Editing a minibinder against an HrpB1 family protein

The target, an HrpB1 family type III secretion system apparatus protein from Burkholderiaceae, or possibly one domain of it: MNEAIDEARERRISLTLGMLHALGDDELDKAQACLETLAQENRVSMEQEDVVVFRVLIAIQRGWALNALHLLNEFDEDFRPDLRVLCLFFLQDPNWKGRAADLVENSPHEHIRCAMTHLLEQPEPTGLLASAS

The starting binder, 87 residues long: MDLAEEVRREAEREFERALREIRRRRREGGISDEELARALRFIIRAFGMANIMLEVLMNLFDDDDDEDIERILEAVVEYVERRLRRA

Computed backbone of the complex, before any changes:
Amino acid sequence: MNEAIDEARERRISLTLGMLHALGDDELDKAQACLETLAQENRVSMEQEDVVVFRVLIAIQRGWALNALHLLNEFDEDFRPDLRVLCLFFLQDPNWKGRAADLVENSPHEHIRCAMTHLLEQPEPTGLLASAS
Amino acid sequence: MDLAEEVRREAEREFERALREIRRRRREGGISDEELARALRFIIRAFGMANIMLEVLMNLFDDDDDEDIERILEAVVEYVERRLRRA
């Protein structure tokens, strides 16, 4: 019994590492396959909210921010607002700035506030450094 | 301070180093405004993804051995490093 639990735990870790390594190498089909296998084998321990976050992240890295946003729209509006802002940022949707600022002021999570602050401090694509100086 | 916070800070240091390098290249006239914008978006994407990955992974593996958690966290740092070396 303990050996089966240890094997299942190591399998879950190995699939997770495989997904992360594939994402780092930009092997996105492989990352997606690892994610789907991980979710299938861990239906009890992985909630659909956790799986969808990784599906969204893979879609963002593919350059499919619109598809990523559509995945999030299947959930409540207050589900992962940081991830929604990231999608809007890559879509160049003007609402991203207001939403990011709201998270900087109101999110209880320091890492979210930090990430949104960095996002807001980045120069705009047009009129970038010439305007800022 | 937990292991996740240490990894988050390490990822943030990598992010800030990449930002400084891109700004330096811009000051020296080595890249255009468009190249700068693409590099910044690339860096912001990698850092934003790493922060979100870290949060979800810590919840998924909160009952696991410290050694296994450390393996996951190292992979998040490696993700950031691999992505940022392309900037």
């Amino acid at each position: 019994m303990n050996e089966a639990i240890d094997e299942a735990r190591e399998r879950r870790i190995s699939l997770t590492l495989g997904m992360l390594h594939a994402l780092g190498d930009d092997e996105l089909d492989k990352a997606q396959a690892c994610l789907e296998t991980l979710a299938q084998e861990n239906r009890v321990s992985m909630e659909q909210e956790d799986v969808v976050v990784f599906r969204v992240l893979i879609a963002i890295q593919r350059g499919w921010a619109l598809n990523a946003l559509h995945l999030l729209n299947e959930f409540d509006e207050d589900f992962r607002p940081d991830l929604r802002v990231l999608c809007l940022f890559f879509l160049q949707d003007p609402n991203w700035k207001g939403r990011a600022a709201d998270l900087v002021e109101n999110s209880p999570h320091e890492h979210i506030r930090c990430a949104m602050t960095h996002l807001l401090e980045q120069p705009e694509p047009t009129g970038l450094l010439a305007s800022a100086s | 301070m937990d292991l996740a916070e240490e990894v988050r800070r390490e990822a943030e240091r990598e992010f800030e180093r990449a930002l400084r390098e891109i700004r330096r290249r811009r000051r020296e006239g080595g890249i255009s405004d468009e190249e700068l914008a693409r590099a910044l978006r690339f860096i912001i994407r990698a850092f934003g993804m790493a922060n979100i990955m870290l949060e979800v992974l810590m919840n998924l593996f909160d009952d696991d051995d410290d050694e296994d958690i450390e393996r996951i966290l190292e992979a998040v740092v490696e993700y950031v490093e691999r992505r940022l070396r392309r900037a």

The site is mostly helical. It includes hydrophobic target residues such as Leu20, Phe54, Leu57 and Phe90, and charged ones such as Arg12, Asp26, Arg80 and Asp82. Every structure and binding outcome here is computed, and nothing is measured. Each mutant is made from the incumbent, the best design so far, and compared with it.

Problem. With alanine in place of Asp64, is predicted binding stronger or weaker?

Solution. Weaker. Asp64, in a binder loop, forms a salt bridge with the target's Arg12, while alanine makes no steady contact. The binder's Asp63 takes over the bridge, but contacts with the target's Thr16, Met46 and His118 disappear, so the substitute apparently falls short. The starting design remains the incumbent.

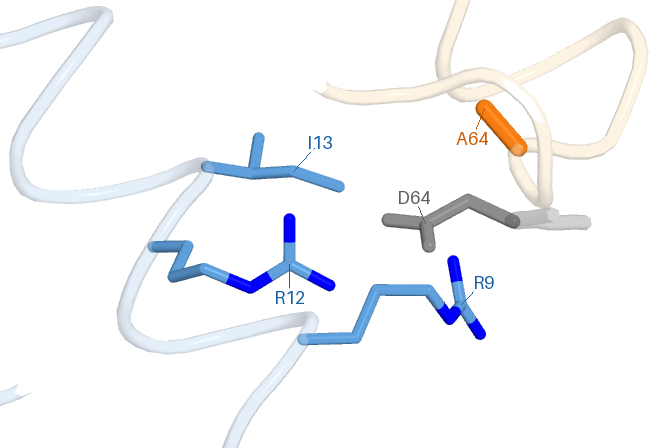
Alanine (orange) in place of Asp64 (gray), with the target's Arg9, Arg12 and Ile13 (blue). Here and below, any dashes link polar atoms that lie close in one sampled model; the discussion ignores those that don't recur across predictions.

Problem. Does valine in place of Ile52 make a better or a worse binder in the prediction?

Solution. Neither; it stays comparable. From the binder's second helix, valine still rests against the target's Leu57 and Leu83 but no longer reaches Asp82. Keeping the hydrophobic contacts seems to suffice. The incumbent stays.

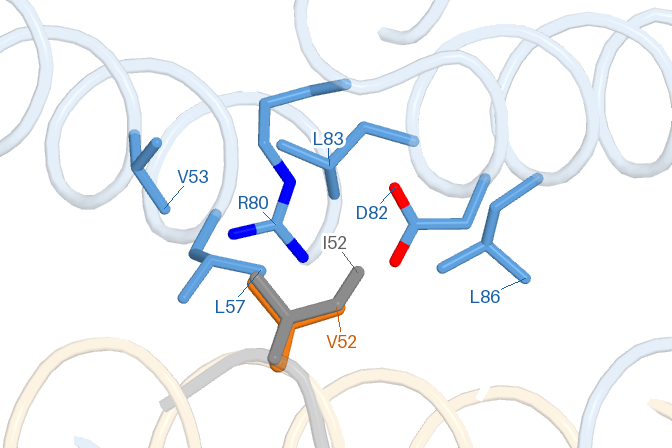
Valine in place of Ile52, with the target's Leu57, Asp82 and Leu83.

Problem. Good or bad for predicted binding: leucine in place of Phe42, together with glutamine in place of Arg86?

Solution. Good. Position 42, in the second helix, has no steady target contact with either residue. Position 86, in the third, goes from grazing the target's Asp25 to grazing Gly24, and the binder's Arg82 loses a hydrogen bond to the target's His21 backbone. These contacts do not explain the gain, and neither edit can be credited alone. This mutant becomes the incumbent.

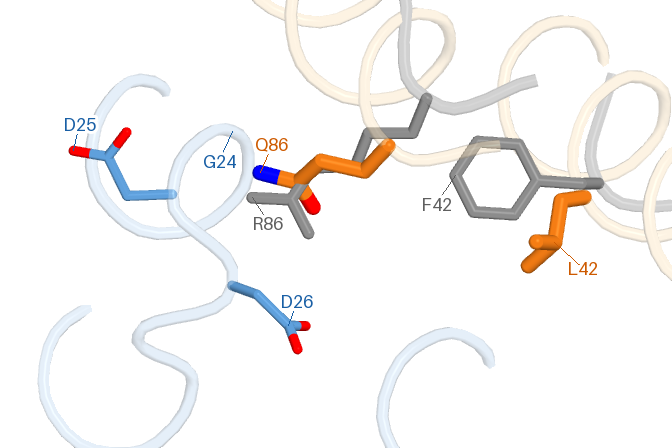
Leucine in place of Phe42 and glutamine in place of Arg86, with the target's Gly24, Asp25 and Asp26.

Problem. Is valine in place of Leu60 a good idea or a bad one?

Solution. Neither, really; predicted binding holds steady. Both side chains, late in the second helix, lie against the target's Met46 and Asp50. The mutant adds a backbone hydrogen bond to the target's Arg12 without evident benefit. Leu60 stays.

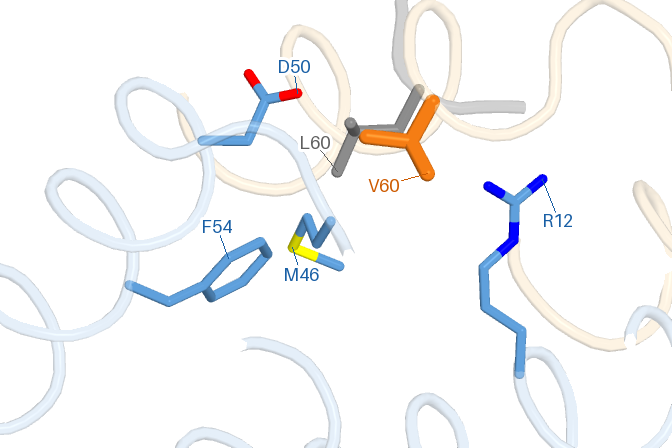
Valine in place of Leu60, with the target's Arg12, Met46 and Asp50.

Problem. Is aspartate in place of Glu55 expected to make this a better binder?

Solution. Yes, it is. In the incumbent, this second-helix glutamate forms a salt bridge with the target's Arg80, close to the like charge of Asp82. Aspartate retains both features, nestles against Arg80 and His111, and hydrogen-bonds to that histidine. The binder's Phe47 also gains contact with the target's Ala115. The shorter acid probably fits this polar spot more snugly, and it joins the incumbent.

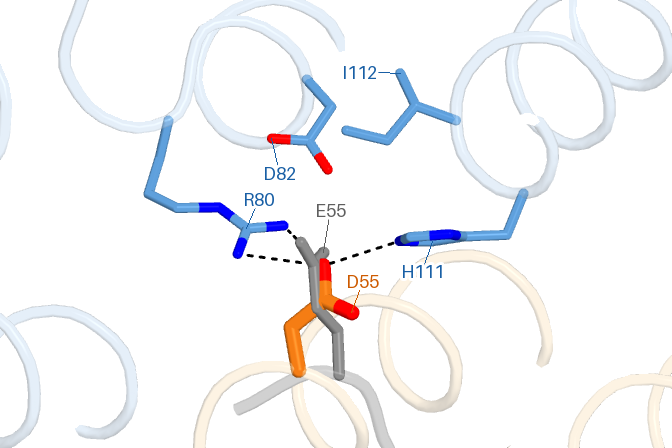
Aspartate in place of Glu55, with the target's Arg80, Asp82 and His111.

Problem. Pick the word for predicted binding with glutamine in place of Arg83: stronger or weaker?

Solution. Stronger. Arginine, in the third helix, forms a salt bridge with the target's Asp26. Glutamine instead hydrogen-bonds to Asp26 and to the backbone of Leu23 and Gly24, while the binder's Gln86 gains its own bond to Asp26. A neutral amide can both donate and accept hydrogen bonds, and this network plausibly outweighs the lost charge pair. The edit is carried forward.

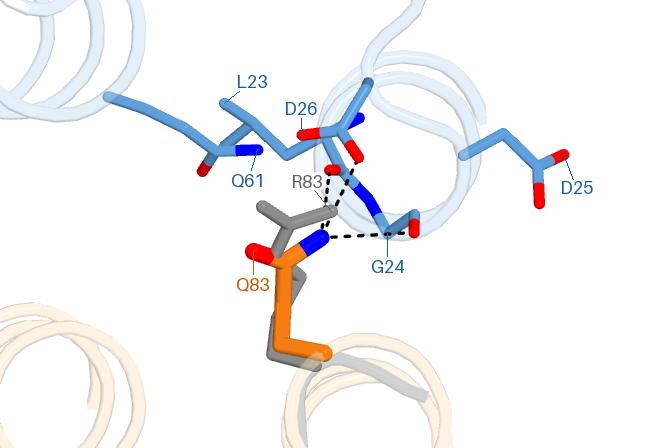
Glutamine in place of Arg83, with the target's Leu23, Gly24 and Asp26.

Problem. Would you expect a better or a worse binder with valine in place of Ala37?

Solution. Neither; the prediction is comparable. Alanine, in the second helix, has no steady target contact, whereas valine reaches the target's Leu128. That residue lies in a loop near the chain's end and may offer little to grip. Ala37 stays.

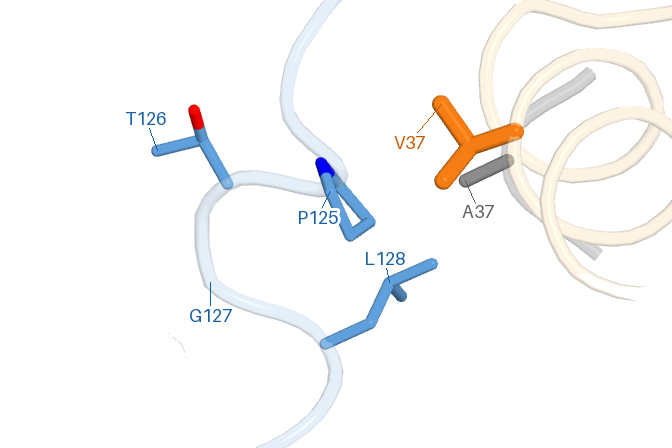
Valine in place of Ala37, with the target's Thr126, Gly127 and Leu128.

Problem. Good or bad for modelled binding: tryptophan in place of Gly48, together with threonine in place of Tyr79?

Solution. Bad, by a large margin. In the second helix, glycine only brushes the target's Leu86, while tryptophan presses against Asp82, Leu86, Ala115, Met116 and Leu119. In the third, threonine keeps tyrosine's contacts with the target's Leu23 and Gly24 but trades a hydrogen bond to Gln61 for one to the Leu20 backbone. Crowding at 48, the lost ring at 79, or both could be responsible. Neither edit is kept.

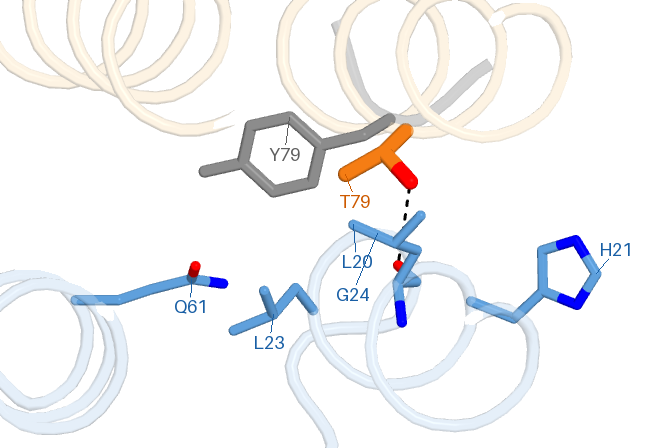
Threonine in place of Tyr79, with the target's Leu20, Leu23, Gly24 and Gln61.

Problem. Good idea or bad idea: serine in place of Arg82?

Solution. Neither; computed binding holds steady. This third-helix position gives up a salt bridge with the target's Asp25 and gains a hydrogen bond to the Gly24 backbone. The binder's Glu78 also bonds to the target's His21, so the changes may offset one another. Arg82 stays.

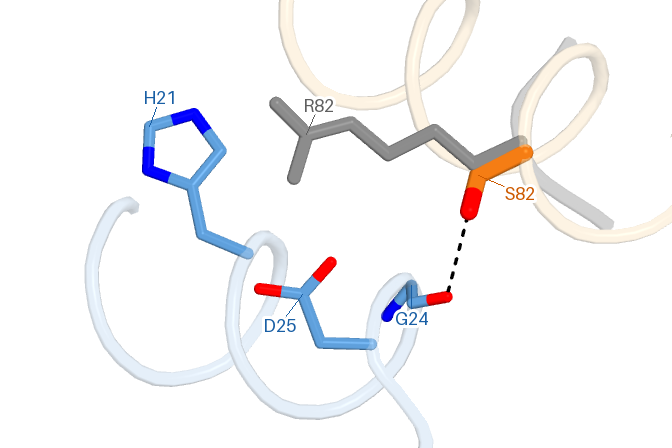
Serine in place of Arg82, with the target's His21, Gly24 and Asp25.

Problem. Does valine in place of Leu60 make the present incumbent a better binder?

Solution. No, it is predicted to be about the same. Valine again keeps the target's Met46 and Asp50 and adds the backbone hydrogen bond to Arg12, now resting against that residue too. Either aliphatic side chain seems adequate, and the incumbent is unchanged.

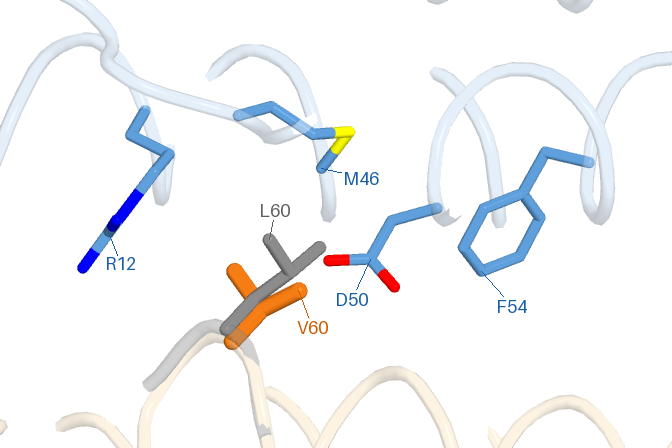
Valine in place of Leu60, with the target's Arg12, Met46, Asp50 and Phe54.

Problem. With aspartate in place of Arg45, is modelled binding stronger or weaker?

Solution. Far weaker. Arginine stretches from the second helix across the target's Ile60, Gln61 and Phe90 and hydrogen-bonds to the Gln61 backbone. The mutant yields no reliable bound structure, so its contacts are unknown. A short acid presumably can neither cover that surface nor donate the bond. Arg45 stays.

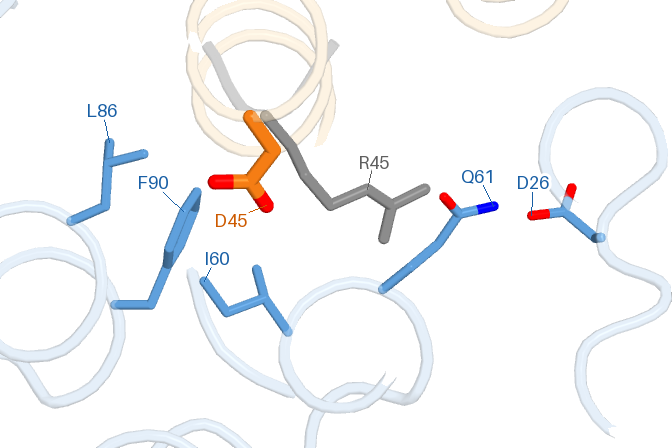
Aspartate in place of Arg45, laid onto the incumbent's pose, with the target's Ile60, Gln61 and Phe90.

Problem. Does glutamate in place of Arg71 give a better or a worse predicted binder?

Solution. Neither; it stays comparable. Arginine, in the third helix, pairs with the target's Glu10 and leans on Leu17; glutamate only skims Ile13 and Leu17. The binder's Asp68 no longer sits near the like charge of Glu10, which may compensate for the lost bridge. The incumbent stays.

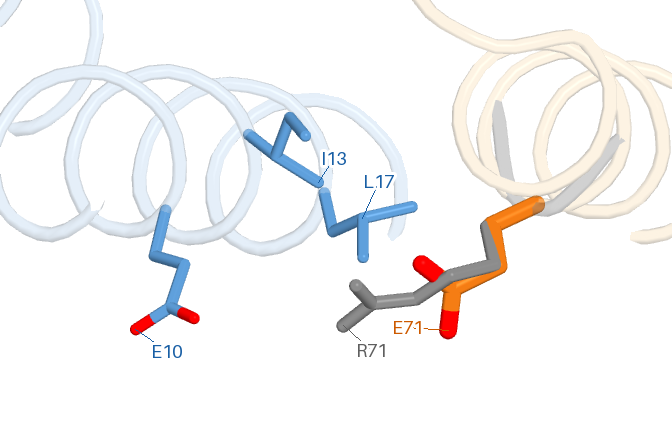
Glutamate in place of Arg71, with the target's Glu10, Ile13 and Leu17.

Problem. Good or bad for predicted binding: lysine in place of Ala37?

Solution. Neither good nor bad. Like alanine, lysine makes no steady target contact. Together with the valine result, this suggests a tolerant position at the interface's edge. The edit is not kept.

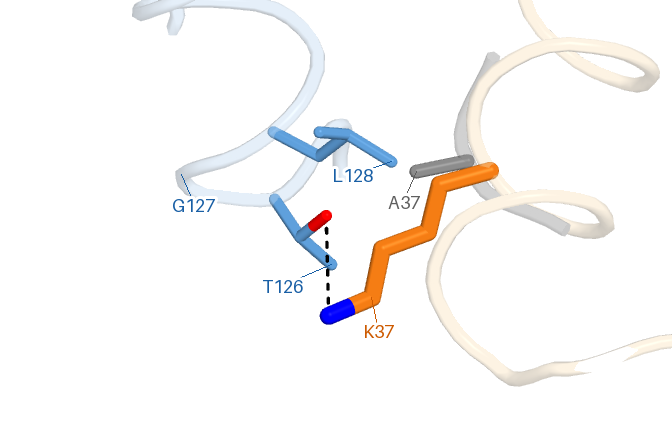
Lysine in place of Ala37, with the target's Thr126, Gly127 and Leu128.

Problem. How about leucine in place of Phe61, good idea or bad?

Solution. Neither, really; modelled binding is about level. The ring, at the end of the second helix, covers the target's Arg12, Ile13 and Thr16, while leucine just grazes Ile13. The contacts do not explain why this loss costs so little. Phe61 stays.

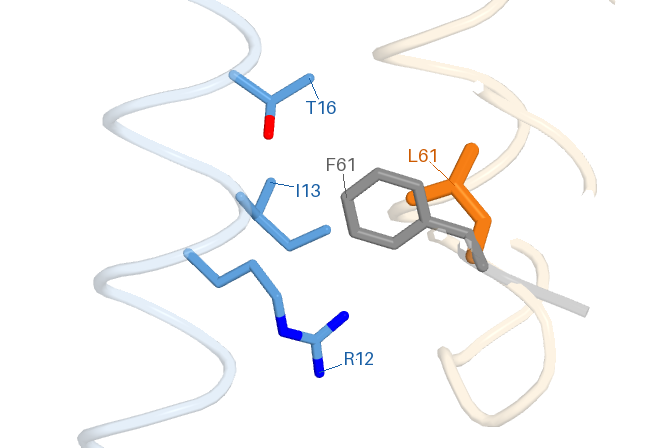
Leucine in place of Phe61, with the target's Arg12, Ile13 and Thr16.

Problem. Do isoleucine in place of Tyr79 and arginine in place of Gln83 together make a better binder?

Solution. No, a far worse one in the prediction. Isoleucine touches the target's Leu20 and Gly24 but loses Leu23 and the hydrogen bond to Gln61. Arginine restores the salt bridge with the target's Asp26, while the bond to the Gly24 backbone and the one from the binder's Gln86 disappear. Arginine has already fared worse than glutamine here, so both edits may contribute. Neither is kept.

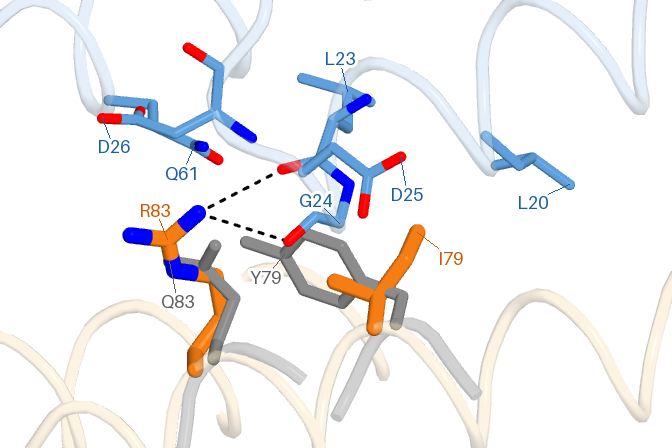
Isoleucine in place of Tyr79 and arginine in place of Gln83, with the target's Leu23, Gly24, Asp26 and Gln61.

Problem. Stronger or weaker predicted binding: lysine in place of Tyr79?

Solution. Far weaker. No dependable bound structure emerges, and this time the edit at 79 stands alone. Tyrosine sets a rigid ring against the target's Leu23 and Gly24 while hydrogen-bonding to Gln61, a combination that lysine, threonine and isoleucine all seem unable to supply. The incumbent stays.

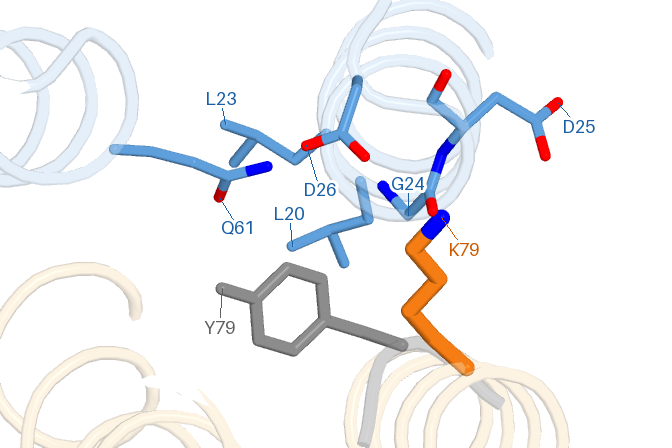
Lysine in place of Tyr79, laid onto the incumbent's pose, with the target's Leu23, Gly24 and Gln61.

The best design overall carries Leu42, Asp55, Gln83 and Gln86. It has a confidently modelled interface and is predicted to bind far better than the start: MDLAEEVRREAEREFERALREIRRRRREGGISDEELARALRLIIRAFGMANIMLDVLMNLFDDDDDEDIERILEAVVEYVERQLRQA

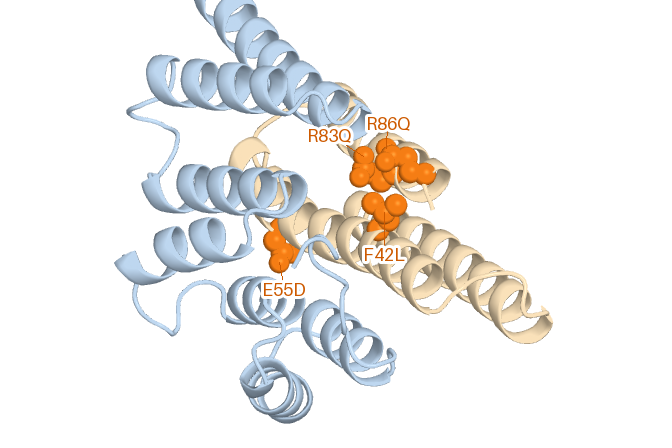
The final complex, with the target pale blue, the binder pale orange and the side chains that differ from the start as orange spheres.

The predictions favor a binder that keeps Arg45 across the target's Ile60, Gln61 and Phe90, and Tyr79 against Leu23 and Gly24 with its hydrogen bond to Gln61. They favor short acids at binder positions 55 and 64, facing the target's Arg80 and Arg12 respectively, and a neutral amide at 83 for Asp26 and the nearby backbone. The binder's Ile44, Phe47, Met49, Met53, Val56 and Leu57 supply hydrophobic packing, though none is tested by an edit.

Somewhat smaller hydrophobic residues appear acceptable at binder positions 52, 60 and 61, and positions 37, 71 and 82 tolerate the edits tried. The predictions argue against aspartate at 45, alanine at 64 and losing the tyrosine at 79, while tryptophan at 48 is unproven because it is never tried alone.